Side-chain swaps in a minibinder against a Streptomycetaceae carrier domain-containing protein

The starting design was a helical minibinder of 76 residues, set against a largely helical face of a carrier domain-containing protein from Streptomycetaceae.

Target sequence: MSTETEFVSDALRFLQEIGADTSGVEAGTNLFDTGVLDSLGTLAFLDFLEQQMGEEIEVEALDIDSIATLHGAHQFVQGHTQA

Starting binder: SLEELIERELKLLDEFVEAVKDFLPPESARIALELREKAKRERTRKAIINAMIVARYLARREARRRAREEFGGEAQ

Predicted starting complex, target first:
């Protein structure tokens, strides 16, 4: 399982690959409010998170606000991969 | 502008829901359509994103359900 620094680096690379503008994005930056993720980018980001977790996300257990930052997304992934 | 961005995002949501609605069972299709209409009324990125996420989830759940039927020997 990756550290937060490793996760953020991988996530930023992924976001850049799908065409998002990651300028100024930090672990605490809200990806939805800033427009880093548009609607299609959000779906791709969920696919990225599932790859990191090794399992599909159960939407009923997902608080959208919890994955709105890379910090929160890392915590979400950690909660599912170490169970 | 923010208004132009919201309109583009609503159009993407509309296209996505249209692409999956005939695949979904009636109750799931109703949910996806209701969230789309809610997003069109609220006109916020959060509502649009939520509608997209739920529609994706419902489509994948139905895909898993259909795959289970085929594995269980039912091909109808």
């Amino acid at each position: 399982m990756s550290t937060e620094t490793e996760f953020v680096s991988d996530a930023l690379r992924f976001l850049q690959e799908i065409g998002a503008d990651t300028s100024g994005v930090e672990a605490g930056t809200n990806l939805f409010d800033t427009g880093v993720l548009d609607s299609l980018g959000t779906l791709a980001f969920l696919d990225f998170l599932e790859q990191q977790m090794g399992e599909e996300i159960e939407v009923e257990a997902l608080d959208i606000d919890s994955i709105a930052t890379l910090h929160g997304a890392h915590q979400f992934v950690q909660g599912h991969t170490q169970a | 502008s923010l208004e132009e961005l919201i309109e583009r995002e609503l159009k993407l949501l509309d296209e996505f829901v249209e692409a999956v609605k005939d695949f979904l069972p009636p109750e799931s299709a109703r949910i996806a359509l209701e969230l789309r209409e809610k997003a069109k009324r609220e006109r916020t990125r959060k509502a649009i994103i939520n509608a997209m996420i739920v529609a994706r989830y419902l489509a994948r759940r139905e895909a898993r359900r259909r795959a289970r039927e085929e594995f269980g020997g039912e091909a109808q």

All structures and binding outcomes here were computed, and none was measured experimentally.

The binder's third helix supplied most of the interface. Its I49, M52, I53, V54 and Y57 covered a mostly nonpolar patch that included target F32, T42, L43, L46, V59 and I64. Around that patch, binder K46, R56, R60 and R64 paired with the target's acidic side chains, and binder R45 hydrogen-bonded to its backbone. From the first helix, binder E9 hydrogen-bonded to target S39 and binder F16 rested on target L43. Each round made one swap in the parent, meaning the best design up to that point.

Round 1. With R to K at position 60 in place, the binder was predicted to match the parent. On the third helix, arginine had formed salt bridges with target E50 and E56, whereas lysine paired with target D47 and E50. This acidic edge apparently offered partners to either positive side chain. The parent was kept.

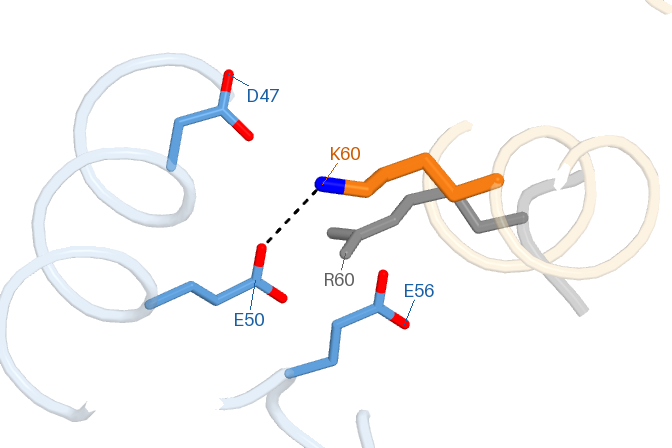
R to K at position 60, with the old side chain in gray, the new one in orange and target D47, E50 and E56 in blue. Here and below, any dashes link polar atoms that lie close in one sampled model; only those that persist from model to model count as bonds in the text.

Round 2. When I to W at position 53 was modeled, the complex was destabilized. Isoleucine had sat in the middle of the interface against target T42, L46 and I64. The tryptophan variant could not be placed reliably, so its contacts were unknown, although the bulky ring may have been too large for the site. The swap was dropped.

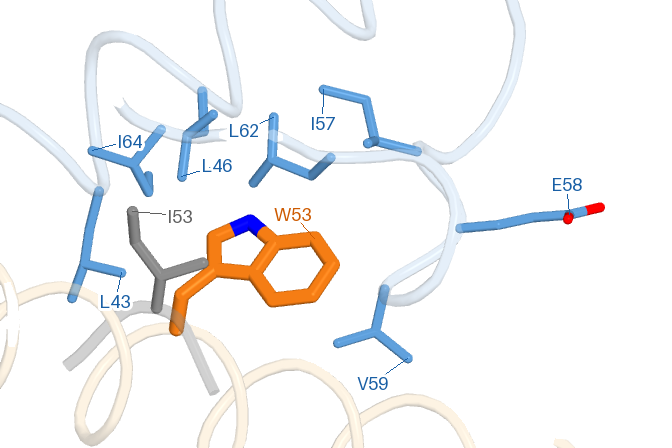
I to W at position 53, with target L43, L46, I57, E58, V59, L62 and I64.

Round 3. As a result of I to V at position 53, a great deal of predicted affinity was gained. Valine, one carbon smaller, kept the contact with target T42 and exchanged target L46 and I64 for S39 as the binder shifted. Binder I31, R56 and Y57 picked up target E60, L40 and L43, respectively. Binder E9 lost its hydrogen bonds to target S39 but also moved away from the like charge of target D38. The smaller side chain plausibly let the helix settle more comfortably, and this variant became the parent.

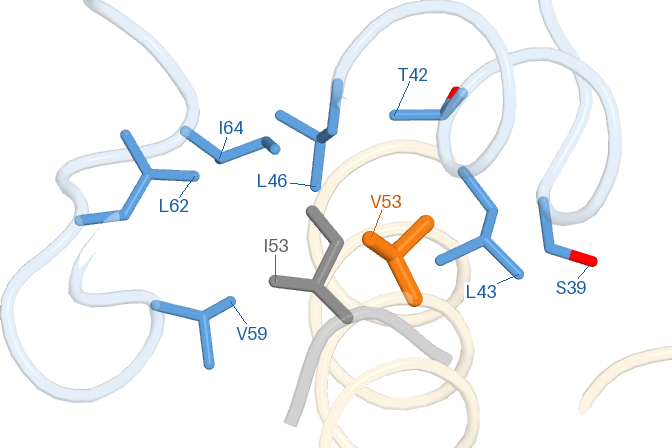
I to V at position 53, with target S39, T42, L43, L46, V59, L62 and I64.

Round 4. The swap of R to L at position 61 was logged as a binder predicted to be far looser than the parent. Arginine, on the third helix, had formed a salt bridge with target E60, while leucine found no lasting partner. The pose moved, and binder N50 came off target I64. The charge pair probably helped hold this end of the helix in place, and R61 stayed.

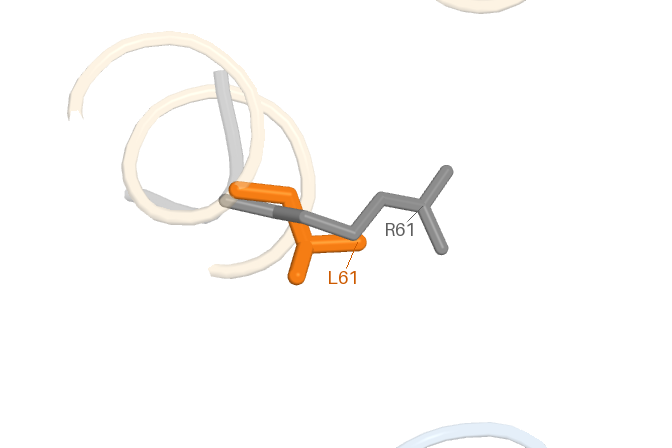
R to L at position 61, with the old binder laid onto the new pose and no target residue near enough to draw.

Round 5. With Y to N at position 57 in place, the binder was predicted to fall far short of the parent. Tyrosine had lain against target L43, L46, E50 and V59, hydrogen-bonding to E50 and to the backbone of target I57. The asparagine variant gave no dependable pose. A short polar side chain was presumably poor cover for this largely nonpolar surface, and the parent stood.

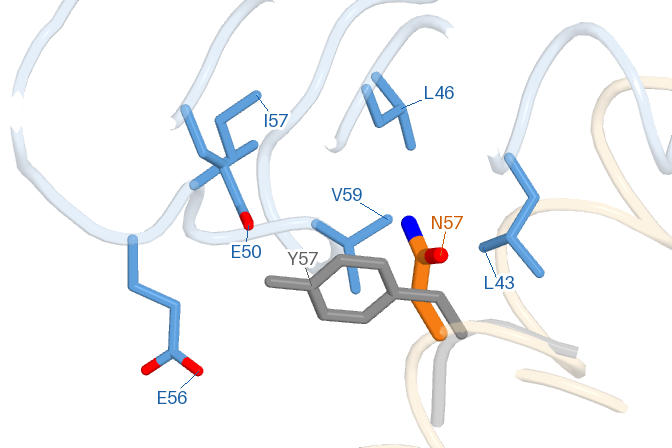
Y to N at position 57, with the variant laid onto the earlier design's pose beside target L43, L46, E50, E56, I57 and V59.

Round 6. When R to K at position 61 was modeled, the complex became less stable. Lysine preserved the salt bridge with target E60, but nearby binder Y57 lost its packing against target L46 and E50. Together with round 4, this suggested that positive charge did part of the job and that arginine's reach or broad tip did the rest. Arginine was retained.

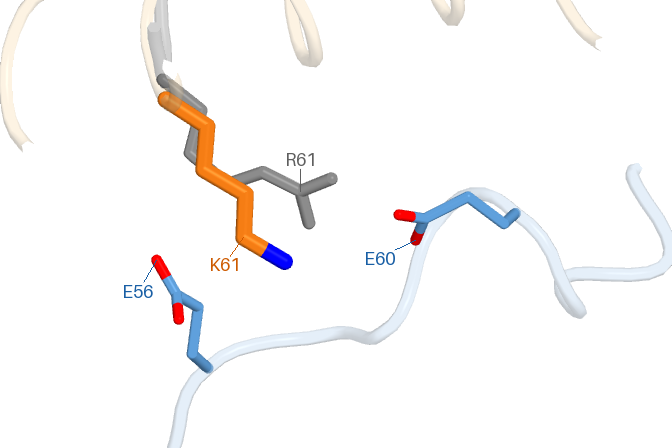
R to K at position 61, with target E56 and E60.

Round 7. As a result of I to V at position 49, predicted affinity was lost. Both side chains reached from the third helix to target F32, so the contacts alone did not explain the difference. Valine may simply have covered the aromatic ring less fully. The trim that had helped at position 53 was not adopted here.

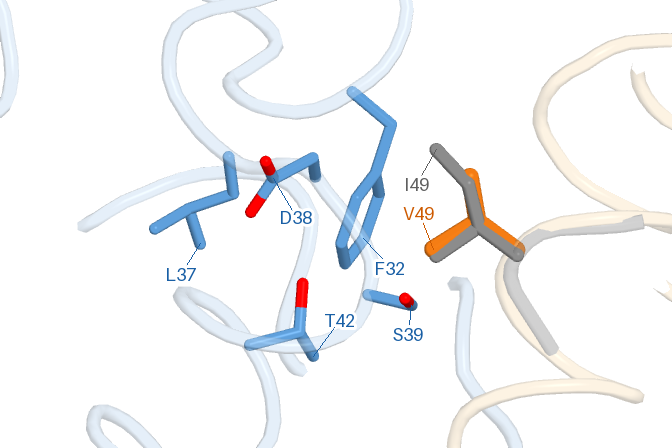
I to V at position 49, with target F32, L37, D38, S39 and T42.

Round 8. For Y to L at position 57, the entry was a binder expected to be far tighter than the parent. Leucine gave up tyrosine's hydrogen bonds and kept only the contact with target V59. The pose shifted, returning binder E9 to its hydrogen bonds with target S39 and taking binder I31 off target E60. Given the asparagine result, the site seemed to need nonpolar bulk, which leucine may have supplied with an easier fit than the ring. This variant became the parent.

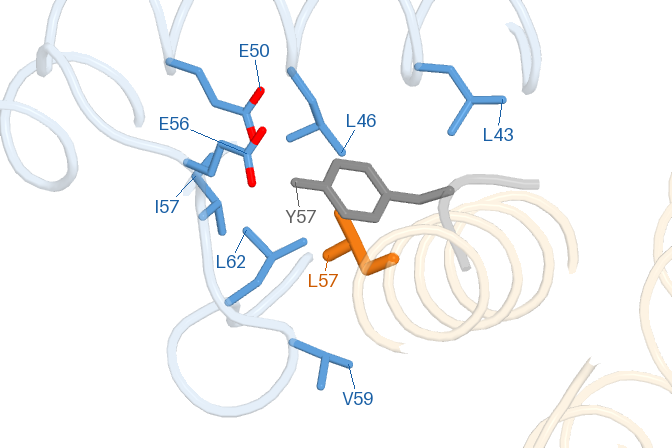
Y to L at position 57, with target L43, L46, E50, E56, I57, V59 and L62.

Round 9. With R to Y at position 56 in place, the binder performed about like the parent in the prediction. In this parent, arginine leaned on target L43 without the salt bridges it had made in the starting design, and tyrosine leaned on the same residue. Either an arginine stem or an aromatic ring apparently sufficed. The swap was not carried forward.

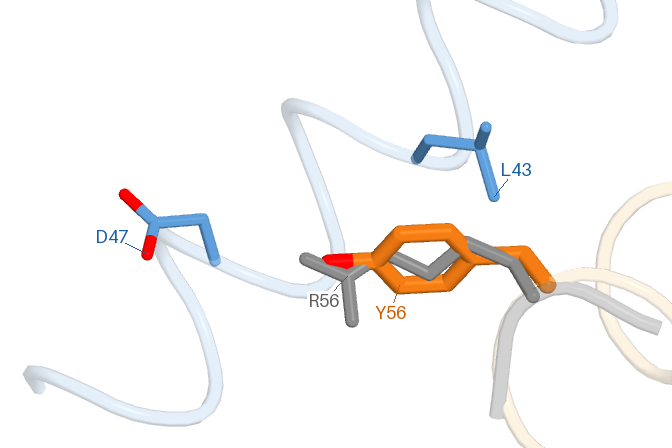
R to Y at position 56, with target L43 and D47.

Round 10. When V to I at position 53 was modeled, restoring the starting residue, the complex was destabilized. Valine had touched target L46, and isoleucine reached target T42 and L62 as well, but binder I49 lost its hold on target I64. As in rounds 2 and 3, extra bulk here seemed to hinder the seating of the helix. Valine stayed.

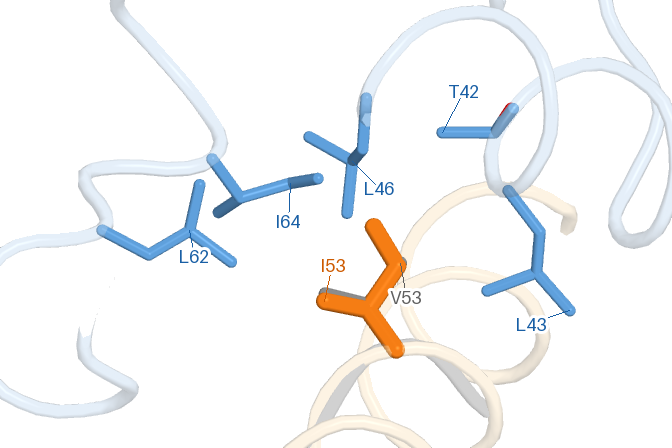
V to I at position 53, with target T42, L43, L46, L62 and I64.

Round 11. As a result of N to L at position 50, predicted affinity was neither gained nor lost. Both residues rested on target I64, although neighboring binder I49 lost contact with it in the variant. Any benefit from a more hydrophobic side chain may have been offset by that loss. The parent was unchanged.

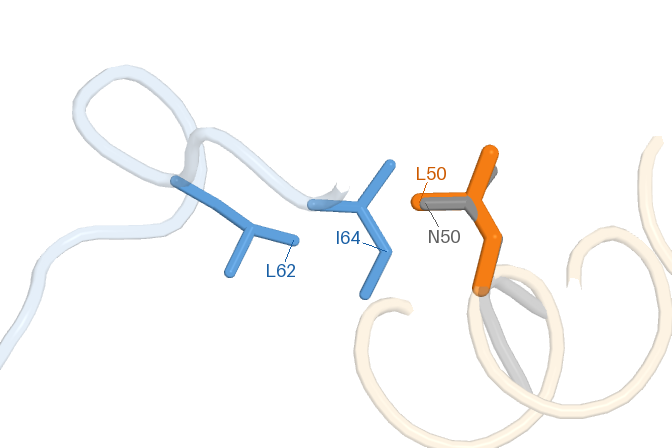
N to L at position 50, with target L62 and I64.

Round 12. The swap of L to Y at position 58 was logged as a binder predicted to be on par with the parent. Leucine had only grazed target V59. Tyrosine settled against it, and binder R61 added a salt bridge with target E58. These additions at the rim of the interface apparently counted for little, and L58 remained.

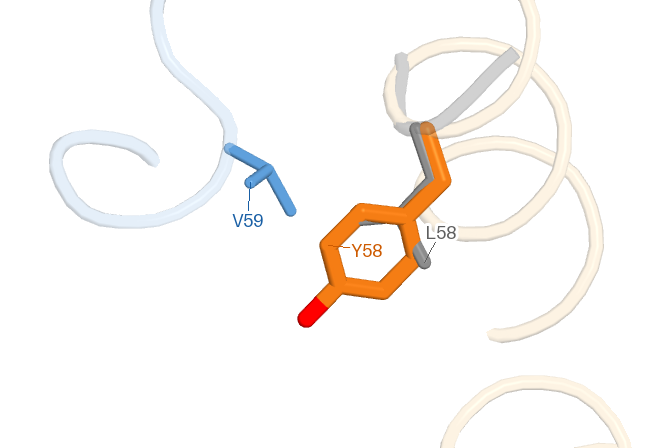
L to Y at position 58, with target V59.

Round 13. With L to E at position 12 in place, the binder was predicted to underperform the parent by a wide margin. Leucine had extended from the first helix onto target L40, whereas glutamate made no consistent contact, and binder E9 lost its hydrogen bonds to target S39. Replacing a nonpolar contact with a negative charge, facing an already acidic target, probably loosened this helix's hold. The swap was dropped.

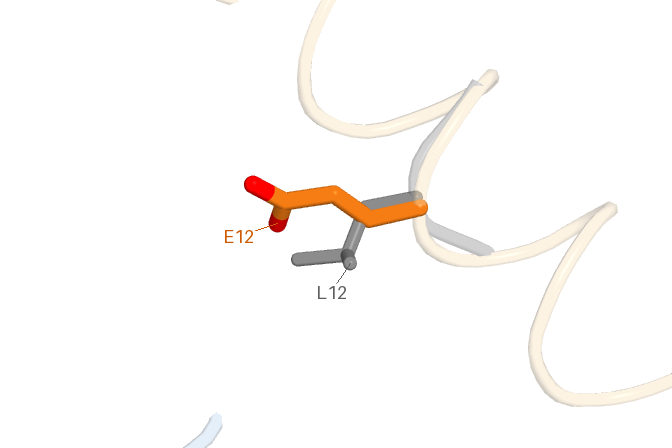
L to E at position 12, with the old binder laid onto the new pose and no target residue near enough to draw.

Round 14. When M to H at position 52 was modeled, the complex was strongly destabilized. Methionine, on the third helix, had spanned target S39 and L43, but histidine reached only S39. Binder L12 and I49 also came away from target L40 and I64, respectively, and binder R60 lost its salt bridge with target E56. A stiffer, more polar ring seemed unable to replace the flexible nonpolar chain. M52 was kept.

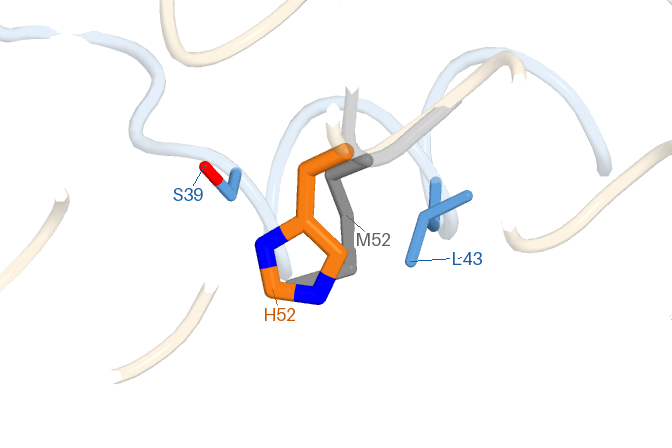
M to H at position 52, with target S39 and L43.

Round 15. As a result of L to V at position 58, computed affinity stayed about the same. Valine made firmer contact with target V59 than leucine had, and no other contact changed. Alongside the tyrosine result, this pointed to a rim position that tolerated side chains of quite different sizes. The parent stood.

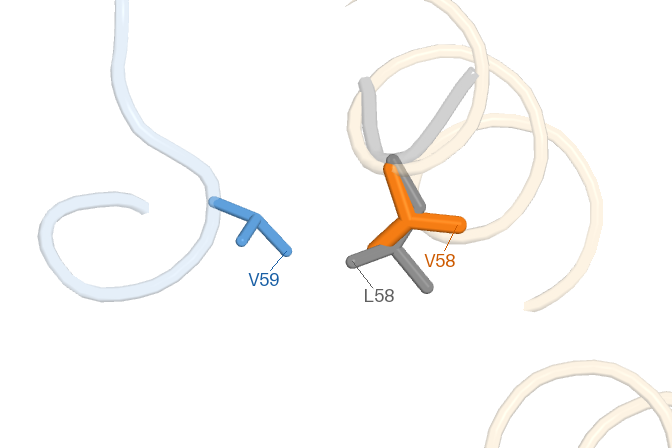
L to V at position 58, with target V59.

Round 16. For M to Q at position 52, the entry was a binder expected to be far looser than the parent. Like histidine, glutamine kept target S39 and lost target L43. Binder L12 again left target L40, and binder I49 left target S39 and I64. Because glutamine resembles methionine in length and flexibility, polarity looked the likeliest cause in both rounds. Methionine stayed.

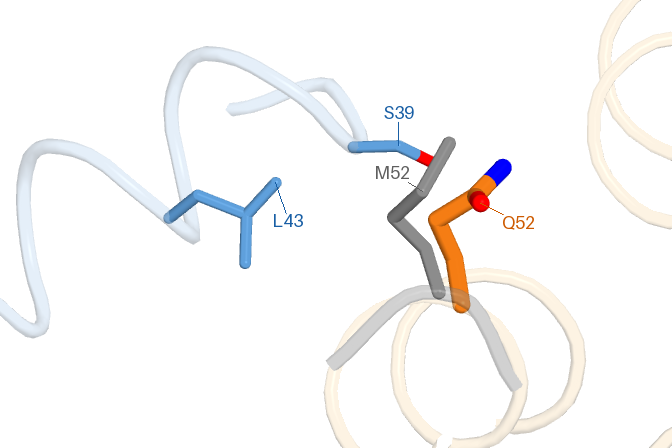
M to Q at position 52, with target S39 and L43.

Round 17. With R to M at position 45 in place, the binder was predicted to outperform the parent. Arginine, near the start of the third helix, had hydrogen-bonded to the backbone of target F32. Methionine instead lay against target F32 and D38, while binder K46 gained packing with target F32 and binder E9 with target S39. Nonpolar cover around the aromatic ring was apparently worth more than the hydrogen bond. The swap was carried forward.

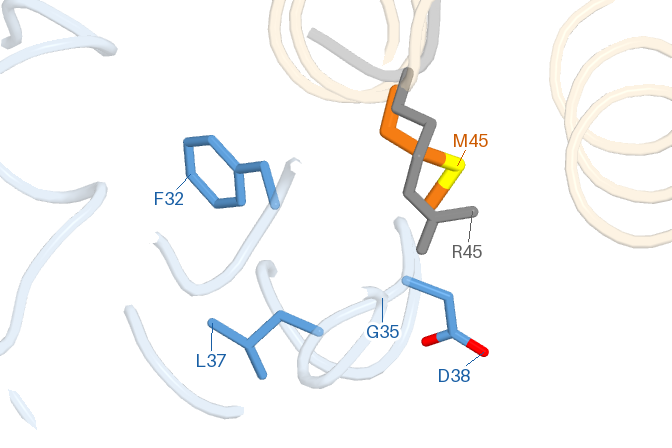
R to M at position 45, with target F32, G35, L37 and D38.

The best design was that of round 17, which combined I to V at position 53, Y to L at position 57 and R to M at position 45. Its interface was modeled with confidence, and it was predicted to bind far better than the starting design.

Final binder: SLEELIERELKLLDEFVEAVKDFLPPESARIALELREKAKRERTMKAIINAMVVARLLARREARRRAREEFGGEAQ

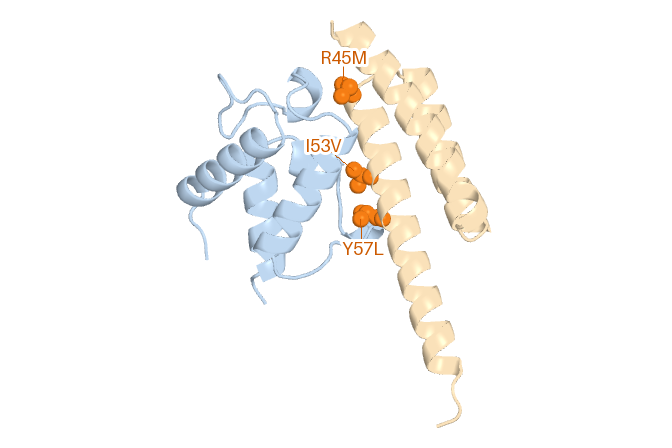
The whole final complex, with the target in pale blue, the binder in pale orange and the side chains that differ from the start as orange spheres.

Against this target, the predictions favored a helix with a closely fitted nonpolar face. Binder M45 and I49 covered target F32, binder M52 spanned target S39 and L43, binder V53 sat among target L43, L46 and L62, and binder L57 met target V59. From the first helix, binder L12 added a nonpolar contact with target L40. Size preferences were local, with valine favored at position 53, isoleucine at 49 and leucine at 57.

The predictions also favored positive charge along the target's acidic border, most clearly arginine at binder position 61 opposite target E60. Arginine or lysine served at position 60. Binder K46 and R64 paired with target D65 and E56, respectively, but were never varied, and binder positions 50, 56 and 58 tolerated the swaps tried.

The choices predicted to weaken binding were polar or charged replacements at binder positions 12, 52 and 57, side chains larger than valine at 53, a shorter one at 49, and leucine or lysine at 61. Extra contacts from a single residue were a poor guide, since both large predicted gains came from smaller side chains accompanied by a shift of the whole binder.